Notes on a VH/VL binder against a glutaredoxin domain-containing protein

The target is a glutaredoxin domain-containing protein from unclassified Chloroflexota, and the sequence used here may be only one domain of it. The binder is an antibody Fv, a VH paired with a VL. Residues are numbered sequentially along each chain, so the numbers do not follow an antibody numbering scheme.

Target sequence: MTLVLYHRIADAECAAVRRIIVERGLKPRIDFQNVLTDAAEAFAAHGGERVPALWDGESLHQGRAAVLDALDGIR

Starting design: VH: QVQLKQSDAELVKPGASVKISCKASGYTSKIIFIHWVKQKPEQGLDWIGYIDLSSGEAKYNEKFKDKVTLTADKSSSTASMHLNSLTSEDSAVYFCKRAILPDTYWGQGTTLTVSS VL: DILMTQSHKFMSTSVGDRVSITCKASQDIDQSVAWYQQKPGRSPKVLIYSAYNRATGVPDRFTGSGSGTDFTLTISNVQSEDLTDYFCQQYYDVPPTFGVGTKLELK

Folding the sequences together gives this model.
């Protein structure tokens, strides 16, 4: 199942997380969805309050630190 | 069944204003965003904006910000699009739809004809 | 604004064939692309989102591919009901934008 990164393009913490995802070779497993476009509803429905946020299929991990911790658990 | 039902076709004169409505039904979700799209014959679609039905907060394509106002009536699950100062350039079919993510549904479309 | 270009306005095919419809973005849009089918007088129907994922209820003869700037919708075993309009949409950045469409016609 594809993981979702909720982000904004022009957000520095989102940019840093995206770079780490690409550097770790995780990009093929993570769909980047801009919360300013078609992902706005899904983000809100998952209880989204801030970006970057990672949806793992069960929980939403919000904020840079929480996202990085969740990424460490991905195999 | 999830449905988006739009108001009937409109024939209006230049300079007038019009309201096109979109009623959502059959939803189990508390959070519903309604997007609006303009389609002219033989052309692609233009995204107008969206509105959160519960909060009434809207986001607009800059191209339409002076033409369009989006409103929501949560009690009736109805989004409305208000078009002002109509010209022939506004003649089109207007659709409401839900976001692509997670699944989208389209209204049946409302044809607006602006003619003398 | 991100321009979505469909280079072929019309494409001819036969029932049972395999056809590929292309869409090119004016910048890298990752996988944030959807494909729509629209029959005359009807509202659009989403077929594919996130470049690869079929929407609920869409037959598996419809597949999506590509990333970055070049995207393809492939229809295998074309059916008569597939002879209609198809267009792409990017939702990578505001405003979301659409291709002008490709009409699939009987050869």
């Amino acid at each position: 199942m594809t993981l979702v990164l909720y982000h904004r393009i022009a957000d520095a913490e989102c940019a840093a997380v995206r770079r780490i995802i690409v550097e770790r070779g995780l990009k093929p497993r993570i769909d980047f969805q801009n919360v300013l476009t078609d992902a706005a509803e899904a983000f809100a429905a998952h209880g989204g309050e801030r970006v970057p946020a990672l949806w793992d299929g069960e929980s939403l991990h919000q904020g840079r630190a929480a996202v990085l911790d969740a990424l460490d658990g991905i195999r | 069944q999830v449905q988006l039902k739009q108001s009937d076709a409109e024939l209006v004169k230049p300079g007038a204003s019009v309201k096109i409505s979109c009623k959502a039904s059959g939803y189990t979700s508390k959070i519903i965003f309604i997007h609006w799209v303009k389609q002219k014959p033989e052309q692609g679609l233009d995204w107008i904006g969206y509105i959160d039905l519960s909060s009434g907060e809207a986001k607009y394509n800059e191209k339409f910000k002076d033409k369009v106002t989006l409103t929501a009536d949560k009690s009736s699950s109805t989004a409305s699009m208000h078009l002002n100062s109509l010209t022939s350039e506004d003649s089109a079919v207007y659709f409401c739809k839900r976001a692509i993510l997670p699944d989208t549904y389209w209204g049946q479309g409302t044809t607006l004809t602006v003619s003398s | 604004d991100i321009l979505m270009t469909q280079s072929h306005k019309f494409m001819s095919t036969s029932v049972g064939d395999r056809v590929s419809i292309t869409c090119k973005a004016s910048q890298d849009i990752d996988q944030s692309v959807a494909w729509y089918q629209q029959k005359p007088g009807r509202s659009p129907k989403v077929l594919i989102y996130s470049a690869y994922n079929r929407a609920t209820g869409v037959p598996d003869r419809f597949t999506g591919s590509g990333s970055g700037t070049d995207f393809t919708l492939t229809i295998s075993n074309v059916q008569s009901e597939d002879l209609t309009d198809y267009f792409c949409q990017q939702y990578y950045d505001v405003p979301p934008t659409f291709g002008v469409g490709t009409k699939l016609e009987l050869k």

In the starting model, VH covers a helical patch of the target. Ile31 and Phe33 lie against Ala40, Ala44 and Ala45, Tyr50 also rests on Ala40, and Arg98 pairs with Glu41. Lys97 forms a salt bridge with Asp38, where Ala99 and Ile100 also make contact, and Leu101 touches Gln33. VL takes the neighbouring strand and loops. Its Asp30 pairs with Lys27, Ser50 hydrogen-bonds to Asp31, Tyr91 sits on Asp38, Tyr92 covers Ile9, and Val94 and Pro96 contact Leu36 and Thr37. The backbones of Tyr91 and Tyr92 add hydrogen bonds to Thr37 and Asn34.

The structures and binding effects below are all computed, and only experiments could confirm them. Each step is compared with the incumbent, the best design at that point.

The first step makes VH F33N + A99L. For this variant, binding to the target probably deteriorates sharply, and the starting design stays the incumbent. Phe33 had rested on target Ala40, Glu41 and Ala44, and Ala99 on Asp38. The model of the variant is too uncertain to show what replaces those contacts. One plausible reason is that polar Asn gives up the apolar cover Phe provided over the alanines, but the two substitutions cannot be separated.

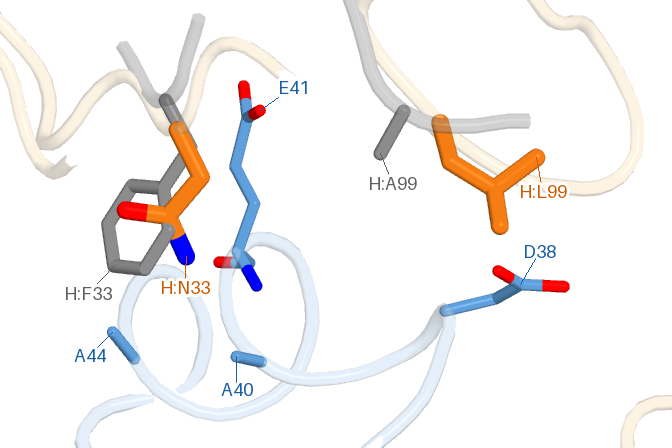
Close-up of VH F33N + A99L, with the old side chains gray, the new ones orange and target residues Asp38, Ala40, Glu41 and Ala44 blue. The close-ups each come from a single predicted structure, whose polar contacts are dashed; a bond that most other predictions lack is treated as absent in the text.

The second step is VH T104V. If it were made, binding of this binder to the target would probably be improved, so the variant becomes the incumbent. Neither Thr104 nor Val104 has a steady contact with the target, so any effect must be indirect. Elsewhere, VL Gln89 gains a hydrogen bond to target Asp38 and VL Asp93 comes to rest on Ile9, while VH Ile100 lets go of Asp38 and VH Leu101 of Gln33. This mixed exchange does not explain the gain.

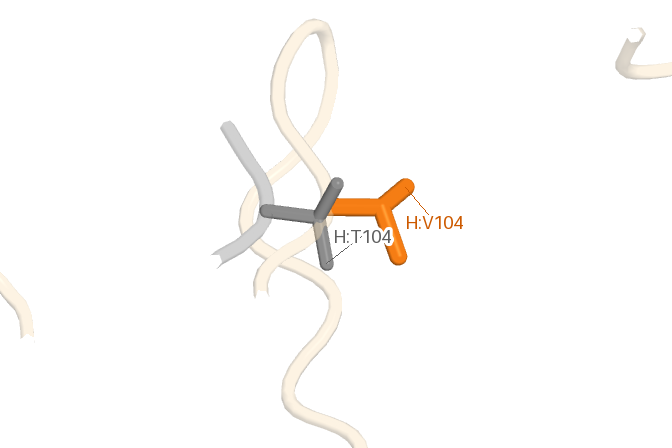
Close-up of VH T104V, where no target residue is close enough to be drawn.

The third step takes that incumbent and makes VL Y91S + Y92N. If the pair is introduced into the binder, binding to the target is expected to weaken, and the incumbent stands. Both backbone hydrogen bonds survive, to target Thr37 and Asn34. What goes is the side-chain contact of Tyr91 with Asp38 and of Tyr92 with Ile9. The likely reason is that Ser and Asn are too small to replace the surface two tyrosines covered.

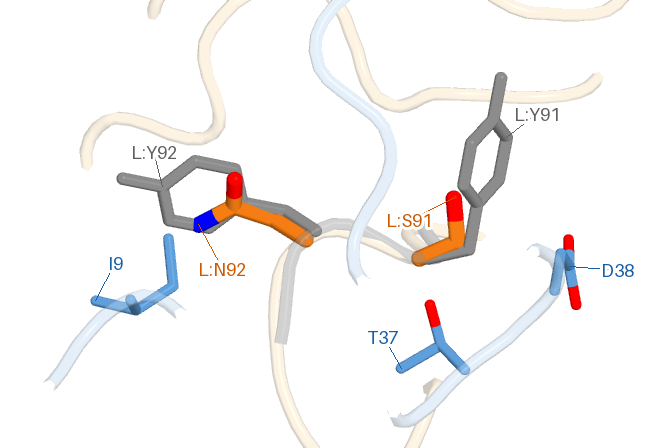
Close-up of VL Y91S + Y92N, with target residues Ile9, Thr37 and Asp38.

Next comes VL S32R. For this variant, binding to the target probably deteriorates, and the incumbent is kept. Ser32 only grazes target Phe32, whereas Arg32 forms salt bridges with Asp31 and Asp38. Those acids were already in use, however: VH Lys97 loses its salt bridge with Asp38, VH Ala99 its contact there, and VL Ser50 its hydrogen bond to Asp31. The new charge pairs probably come at the expense of existing ones.

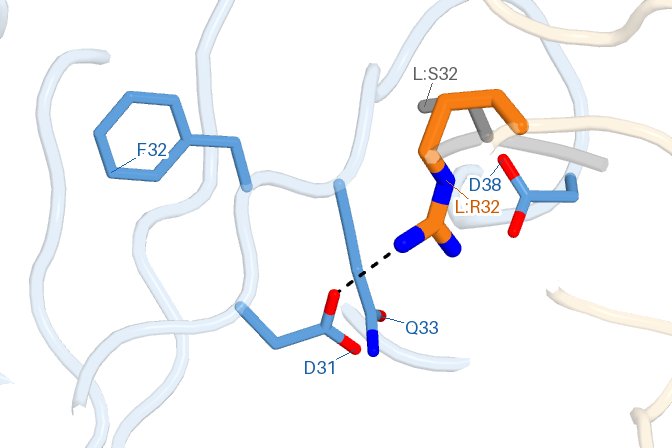
Close-up of VL S32R, with target residues Asp31, Phe32, Gln33 and Asp38.

The fifth step is VL Y92T + D93A. If both substitutions were made, binding to the target would probably be badly compromised, so the incumbent does not change. Thr92 still touches target Ile9 and keeps the backbone hydrogen bond to Asn34, but Ala93 no longer rests on Ile9. Nearby, VL Gln31 gains a hydrogen bond to Lys27 as VL Asp30 loses its salt bridge with that residue. Two smaller side chains probably cover less of the target, though their separate costs are unknown.

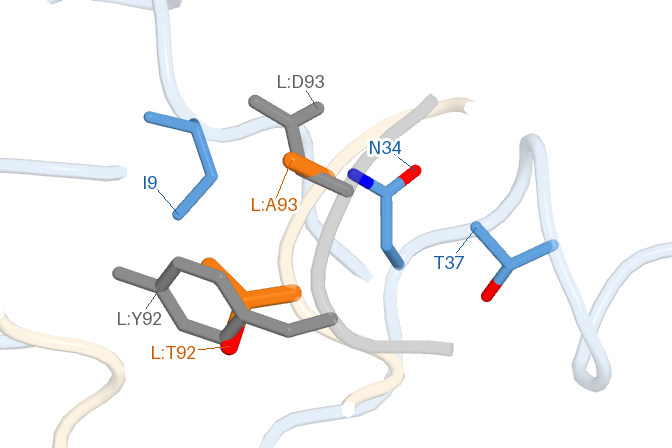
Close-up of VL Y92T + D93A, with target residues Ile9, Asn34 and Thr37.

The sixth step tries VH A99Q alone. If it is introduced into the binder, binding to the target is predicted to weaken greatly, and the incumbent remains. Ala99 lies against target Asp38. Gln99 does the same and adds a hydrogen bond to it, so the listed contacts look slightly richer and do not explain the fall.

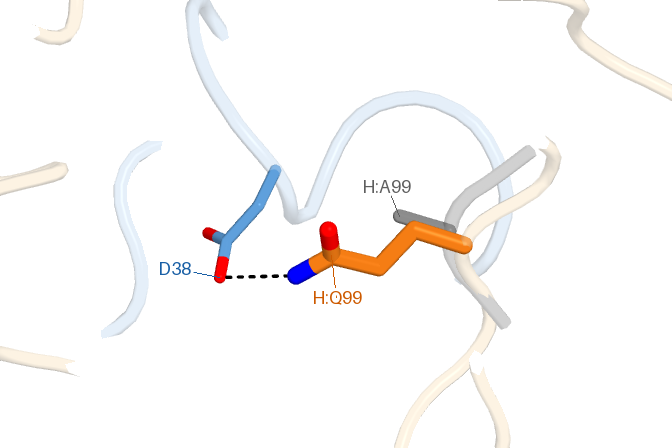
Close-up of VH A99Q, with target residue Asp38.

The seventh step is the single substitution VL Y92Q. For this variant, binding to the target probably deteriorates by a wide margin, and it is not carried forward. Gln92 still reaches target Ile9 and keeps the backbone hydrogen bond to Asn34, while neighbouring VL Asp93 loses its hold on Ile9. Because nothing else is changed, this step ties the predicted loss to position 92. A polar, non-aromatic side chain is probably a poorer partner for Ile9 than Tyr.

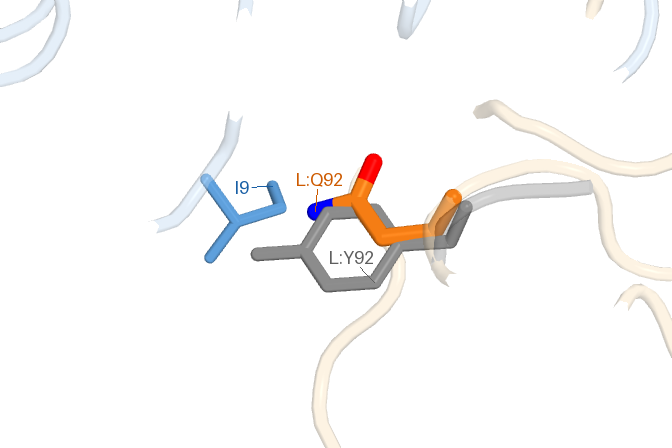
Close-up of VL Y92Q, with target residue Ile9.

The eighth step makes VL Y92E + V94A. If the two were made together, binding to the target would probably be severely compromised, leaving the incumbent in place. Glu92 keeps both contacts of Tyr92, with target Ile9 and Asn34. At position 94, Val had rested on Leu36, and Ala only skims that area. The smaller apolar side chain probably gives up useful cover, and a charged residue beside Ile9 is unlikely to help.

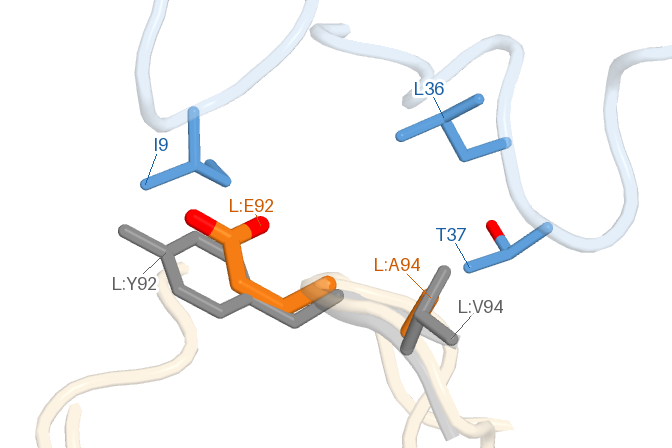
Close-up of VL Y92E + V94A, with target residues Ile9, Leu36 and Thr37.

The ninth step is VL Q31L + Y92G. If the pair is introduced into the binder, binding to the target should become much weaker, and the incumbent is retained. Leu31 now rests on target Lys27, which Gln31 only brushed, and VH Leu101 regains Gln33. Gly92 has no side chain to put on Ile9, though its backbone still bonds to Asn34. VL Asp93 also leaves Ile9, and VL Gln89 loses its hydrogen bond to Asp38. The emptied space at position 92 is a likely contributor.

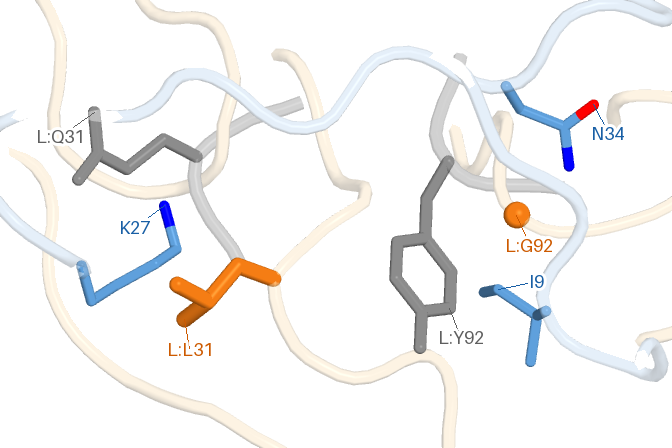
Close-up of VL Q31L + Y92G, with target residues Ile9, Lys27 and Asn34.

The tenth step makes VH K59R + K97I. For this variant, binding to the target probably deteriorates heavily, and the incumbent holds. Lys59 had rested on target Leu36 and Lys97 had paired with Asp38. The variant's model is not reliable enough to read new contacts from. Ile has no charge with which to answer Asp38, which is a plausible reason for the loss, but this step alone cannot assign it.

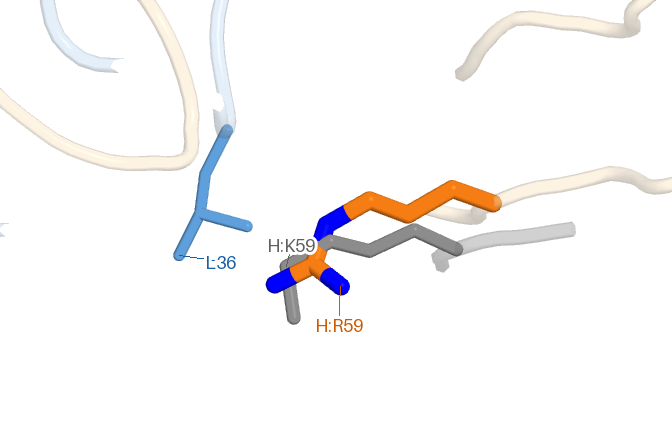
Close-up of VH K59R from this pair, with target residue Leu36.

The eleventh step is VL S32Y. If it were made, binding to the target would probably be strongly compromised, so Ser32 stays. Tyr32 rests on target Phe32, where Ser32 had only a marginal touch. In exchange, VL Gln89 loses its hydrogen bond to Asp38, and VL Tyr91 loses both its contact with Asp38 and its backbone hydrogen bond to Thr37. The bulkier side chain probably disturbs its neighbours more than its own contact repays.

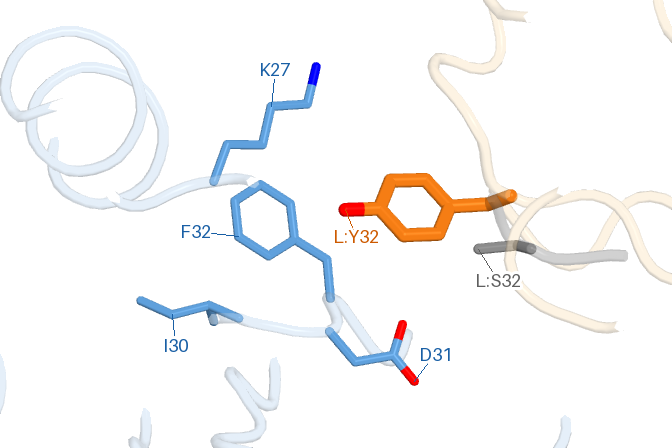
Close-up of VL S32Y, with target residues Lys27, Ile30, Asp31 and Phe32.

The twelfth step makes VH S29T + I31V. If both are introduced into the binder, binding to the target is expected to stay about the same, and the incumbent is not replaced. Neither Ser29 nor Thr29 has a steady target contact, and Val31 lies on target Ala44 and Ala45 just as Ile31 did. Both substitutions keep the general character of the side chain, which probably accounts for the flat result.

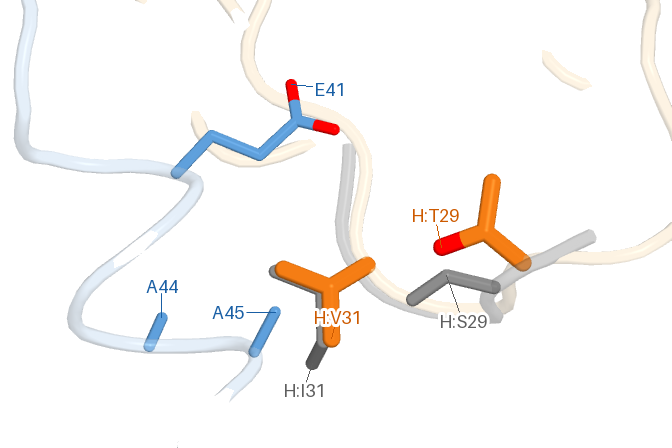
Close-up of VH S29T + I31V, with target residues Glu41, Ala44 and Ala45.

The thirteenth step returns to VH K59R, now by itself. For this variant, binding to the target probably persists unchanged, and the incumbent stays. Arg59 rests on target Leu36 as Lys59 did, and the positive charge is kept. Since K59R alone is nearly neutral against the same incumbent, the heavy predicted loss of K59R + K97I points mainly to K97I.

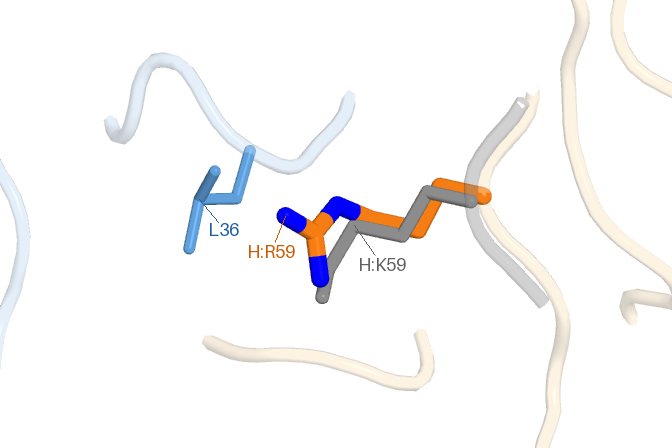
Close-up of VH K59R made alone, with target residue Leu36.

The fourteenth step is VH Y50M + VL Y91L. If the two were made, binding of this binder to the target would probably be improved, and the variant becomes the new incumbent. Met50 keeps the contact of Tyr50 with target Ala40 and adds Leu36. Leu91 keeps Asp38 and the backbone hydrogen bond to Thr37, and now also rests on Thr37. The one listed loss is VL Gln89's hydrogen bond to Asp38. Added apolar contact is a reasonable explanation, shared between the two substitutions.

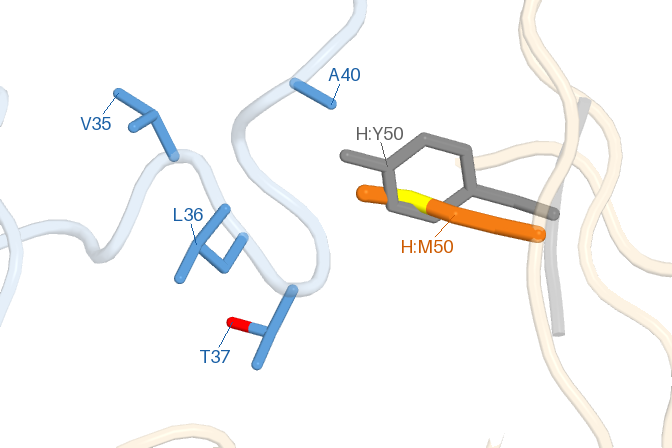
Close-up of VH Y50M, with target residues Val35, Leu36, Thr37 and Ala40.

The fifteenth step tests VH A99Q again, on the new incumbent. If it is introduced into the binder, binding to the target is again predicted to weaken greatly, and Ala99 is kept. Gln99 still touches target Asp38, but VH Lys97 loses its salt bridge with that residue and VH Ile31 leaves Ala45. The lost charge pair may contribute here. It cannot be the whole account, because the sixth step showed a similar fall without that loss.

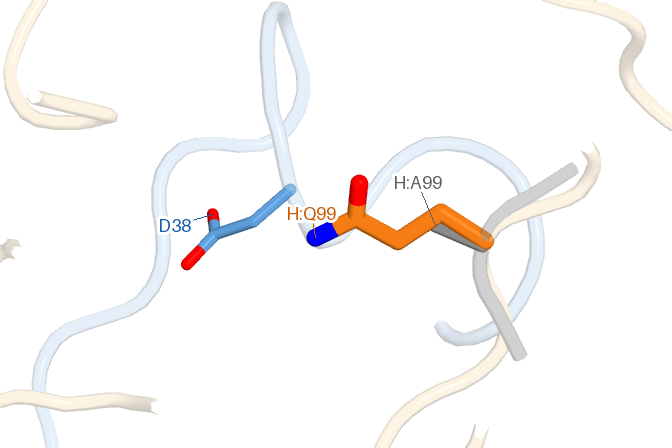
Close-up of VH A99Q on the newer incumbent, with target residue Asp38.

The sixteenth step makes VL D30Y + L91T. For this variant, binding to the target probably persists unchanged, and the incumbent stands. Tyr30 gives up the salt bridge of Asp30 with target Lys27 but rests on Lys27 and Phe32. Thr91 keeps only the backbone hydrogen bond to Thr37. VL Asp28 picks up a salt bridge with Lys27, and the side chains of VH His35 and VL Ser32 bond to the backbones of Thr37 and Phe32. Against that, VH Ile31, Phe33 and Met50 lose their contacts with Ala45, Glu41 and Ala40. Gains and losses probably offset each other.

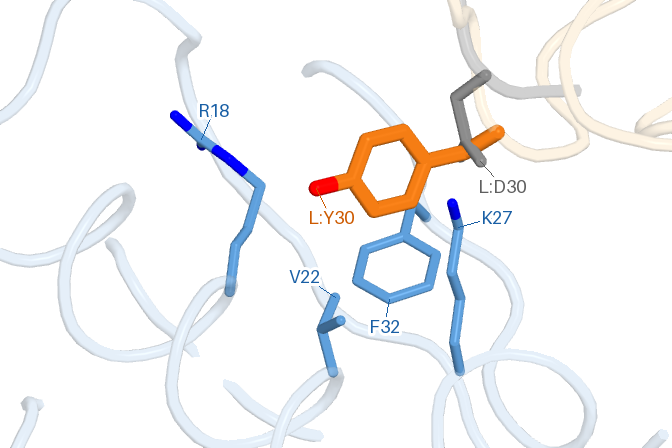
Close-up of VL D30Y, with target residues Arg18, Val22, Lys27 and Phe32.

The seventeenth step combines VH R98Y + L101F with VL S50G + Y92K. If all four were made, binding to the target would probably be severely compromised, and none is carried forward. At stake were the salt bridge of Arg98 with target Glu41, the hydrogen bond of Ser50 to Asp31 and the cover of Tyr92 over Ile9; Leu101 was only marginal. The variant's pose is too uncertain to interpret. Losing the charge that answers Glu41 is one plausible cause among several.

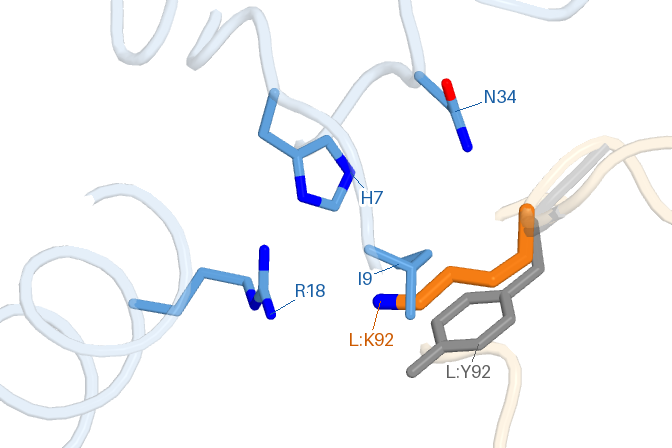
Close-up of VL Y92K laid onto the earlier design's pose, with target residues His7, Ile9, Arg18 and Asn34.

The eighteenth step makes VL D30S + Q31R + Y92W + V94I. If the four are introduced into the binder, binding to the target is expected to improve, and the variant becomes the incumbent. Trp92 keeps target Ile9 and the backbone bond to Asn34 and extends to His7, Arg18 and Phe32. Ser30 exchanges the Lys27 salt bridge for contact with Phe32, Arg31 hydrogen-bonds to the backbone of Pro28, and Ile94 stays on Leu36. The shifts elsewhere match those of the sixteenth step, which brought no gain, so the new side chains themselves are the likelier source. Their shares are not separated.

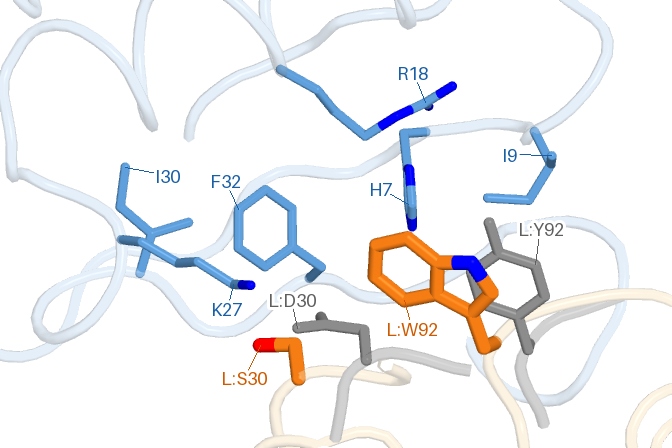
Close-up of VL Y92W + D30S, with target residues His7, Ile9, Arg18, Lys27, Ile30 and Phe32.

This is the best design overall, predicted to bind far better than the start. It carries VH T104V and Y50M, and VL Y91L, D30S, Q31R, Y92W and V94I.

Final design: VH: QVQLKQSDAELVKPGASVKISCKASGYTSKIIFIHWVKQKPEQGLDWIGMIDLSSGEAKYNEKFKDKVTLTADKSSSTASMHLNSLTSEDSAVYFCKRAILPDVYWGQGTTLTVSS VL: DILMTQSHKFMSTSVGDRVSITCKASQDISRSVAWYQQKPGRSPKVLIYSAYNRATGVPDRFTGSGSGTDFTLTISNVQSEDLTDYFCQQLWDIPPTFGVGTKLELK

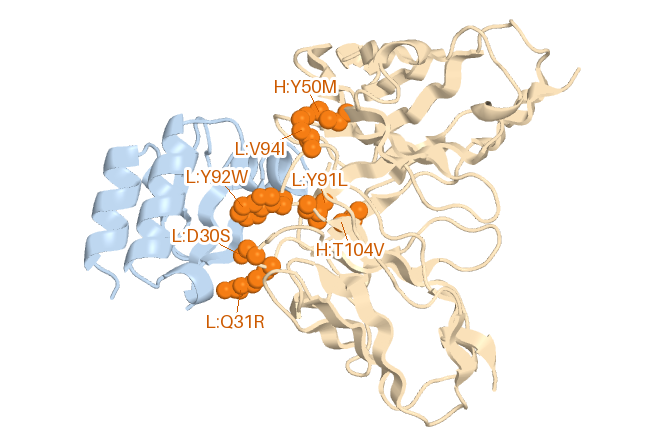
The whole final complex, with the target pale blue, the binder pale orange and the side chains that differ from the start shown as orange spheres.

Taken together, the predictions favor a binder that matches the target's mixed surface, with charge at the acids and apolar or aromatic cover between them. On VH, they favor keeping Lys97 opposite Asp38. Arg98 opposite Glu41 also looks worth keeping, though it was changed only among other substitutions. Position 99 is best left as small Ala: Gln fails twice alone, and Leu fails alongside F33N. Position 59 accepts Lys or Arg over Leu36, and Met50 belongs to a favorable pair.

On VL, position 92 calls for a large aromatic side chain near Ile9. Gln fails there alone, and Asn, Thr, Glu, Gly and Lys all appear in losing combinations, while Trp appears in a winning one. Keeping the backbone bond to Asn34 is not enough by itself. Position 32 favors small Ser, since both Arg and Tyr disturb neighbouring contacts. An aliphatic residue at 94 suits Leu36, and Leu at 91 suits Thr37 and Asp38, though neither was tested alone. Asp30 seems dispensable when other contacts make up for it. The broader caution is to avoid buying one new contact at the cost of several existing ones.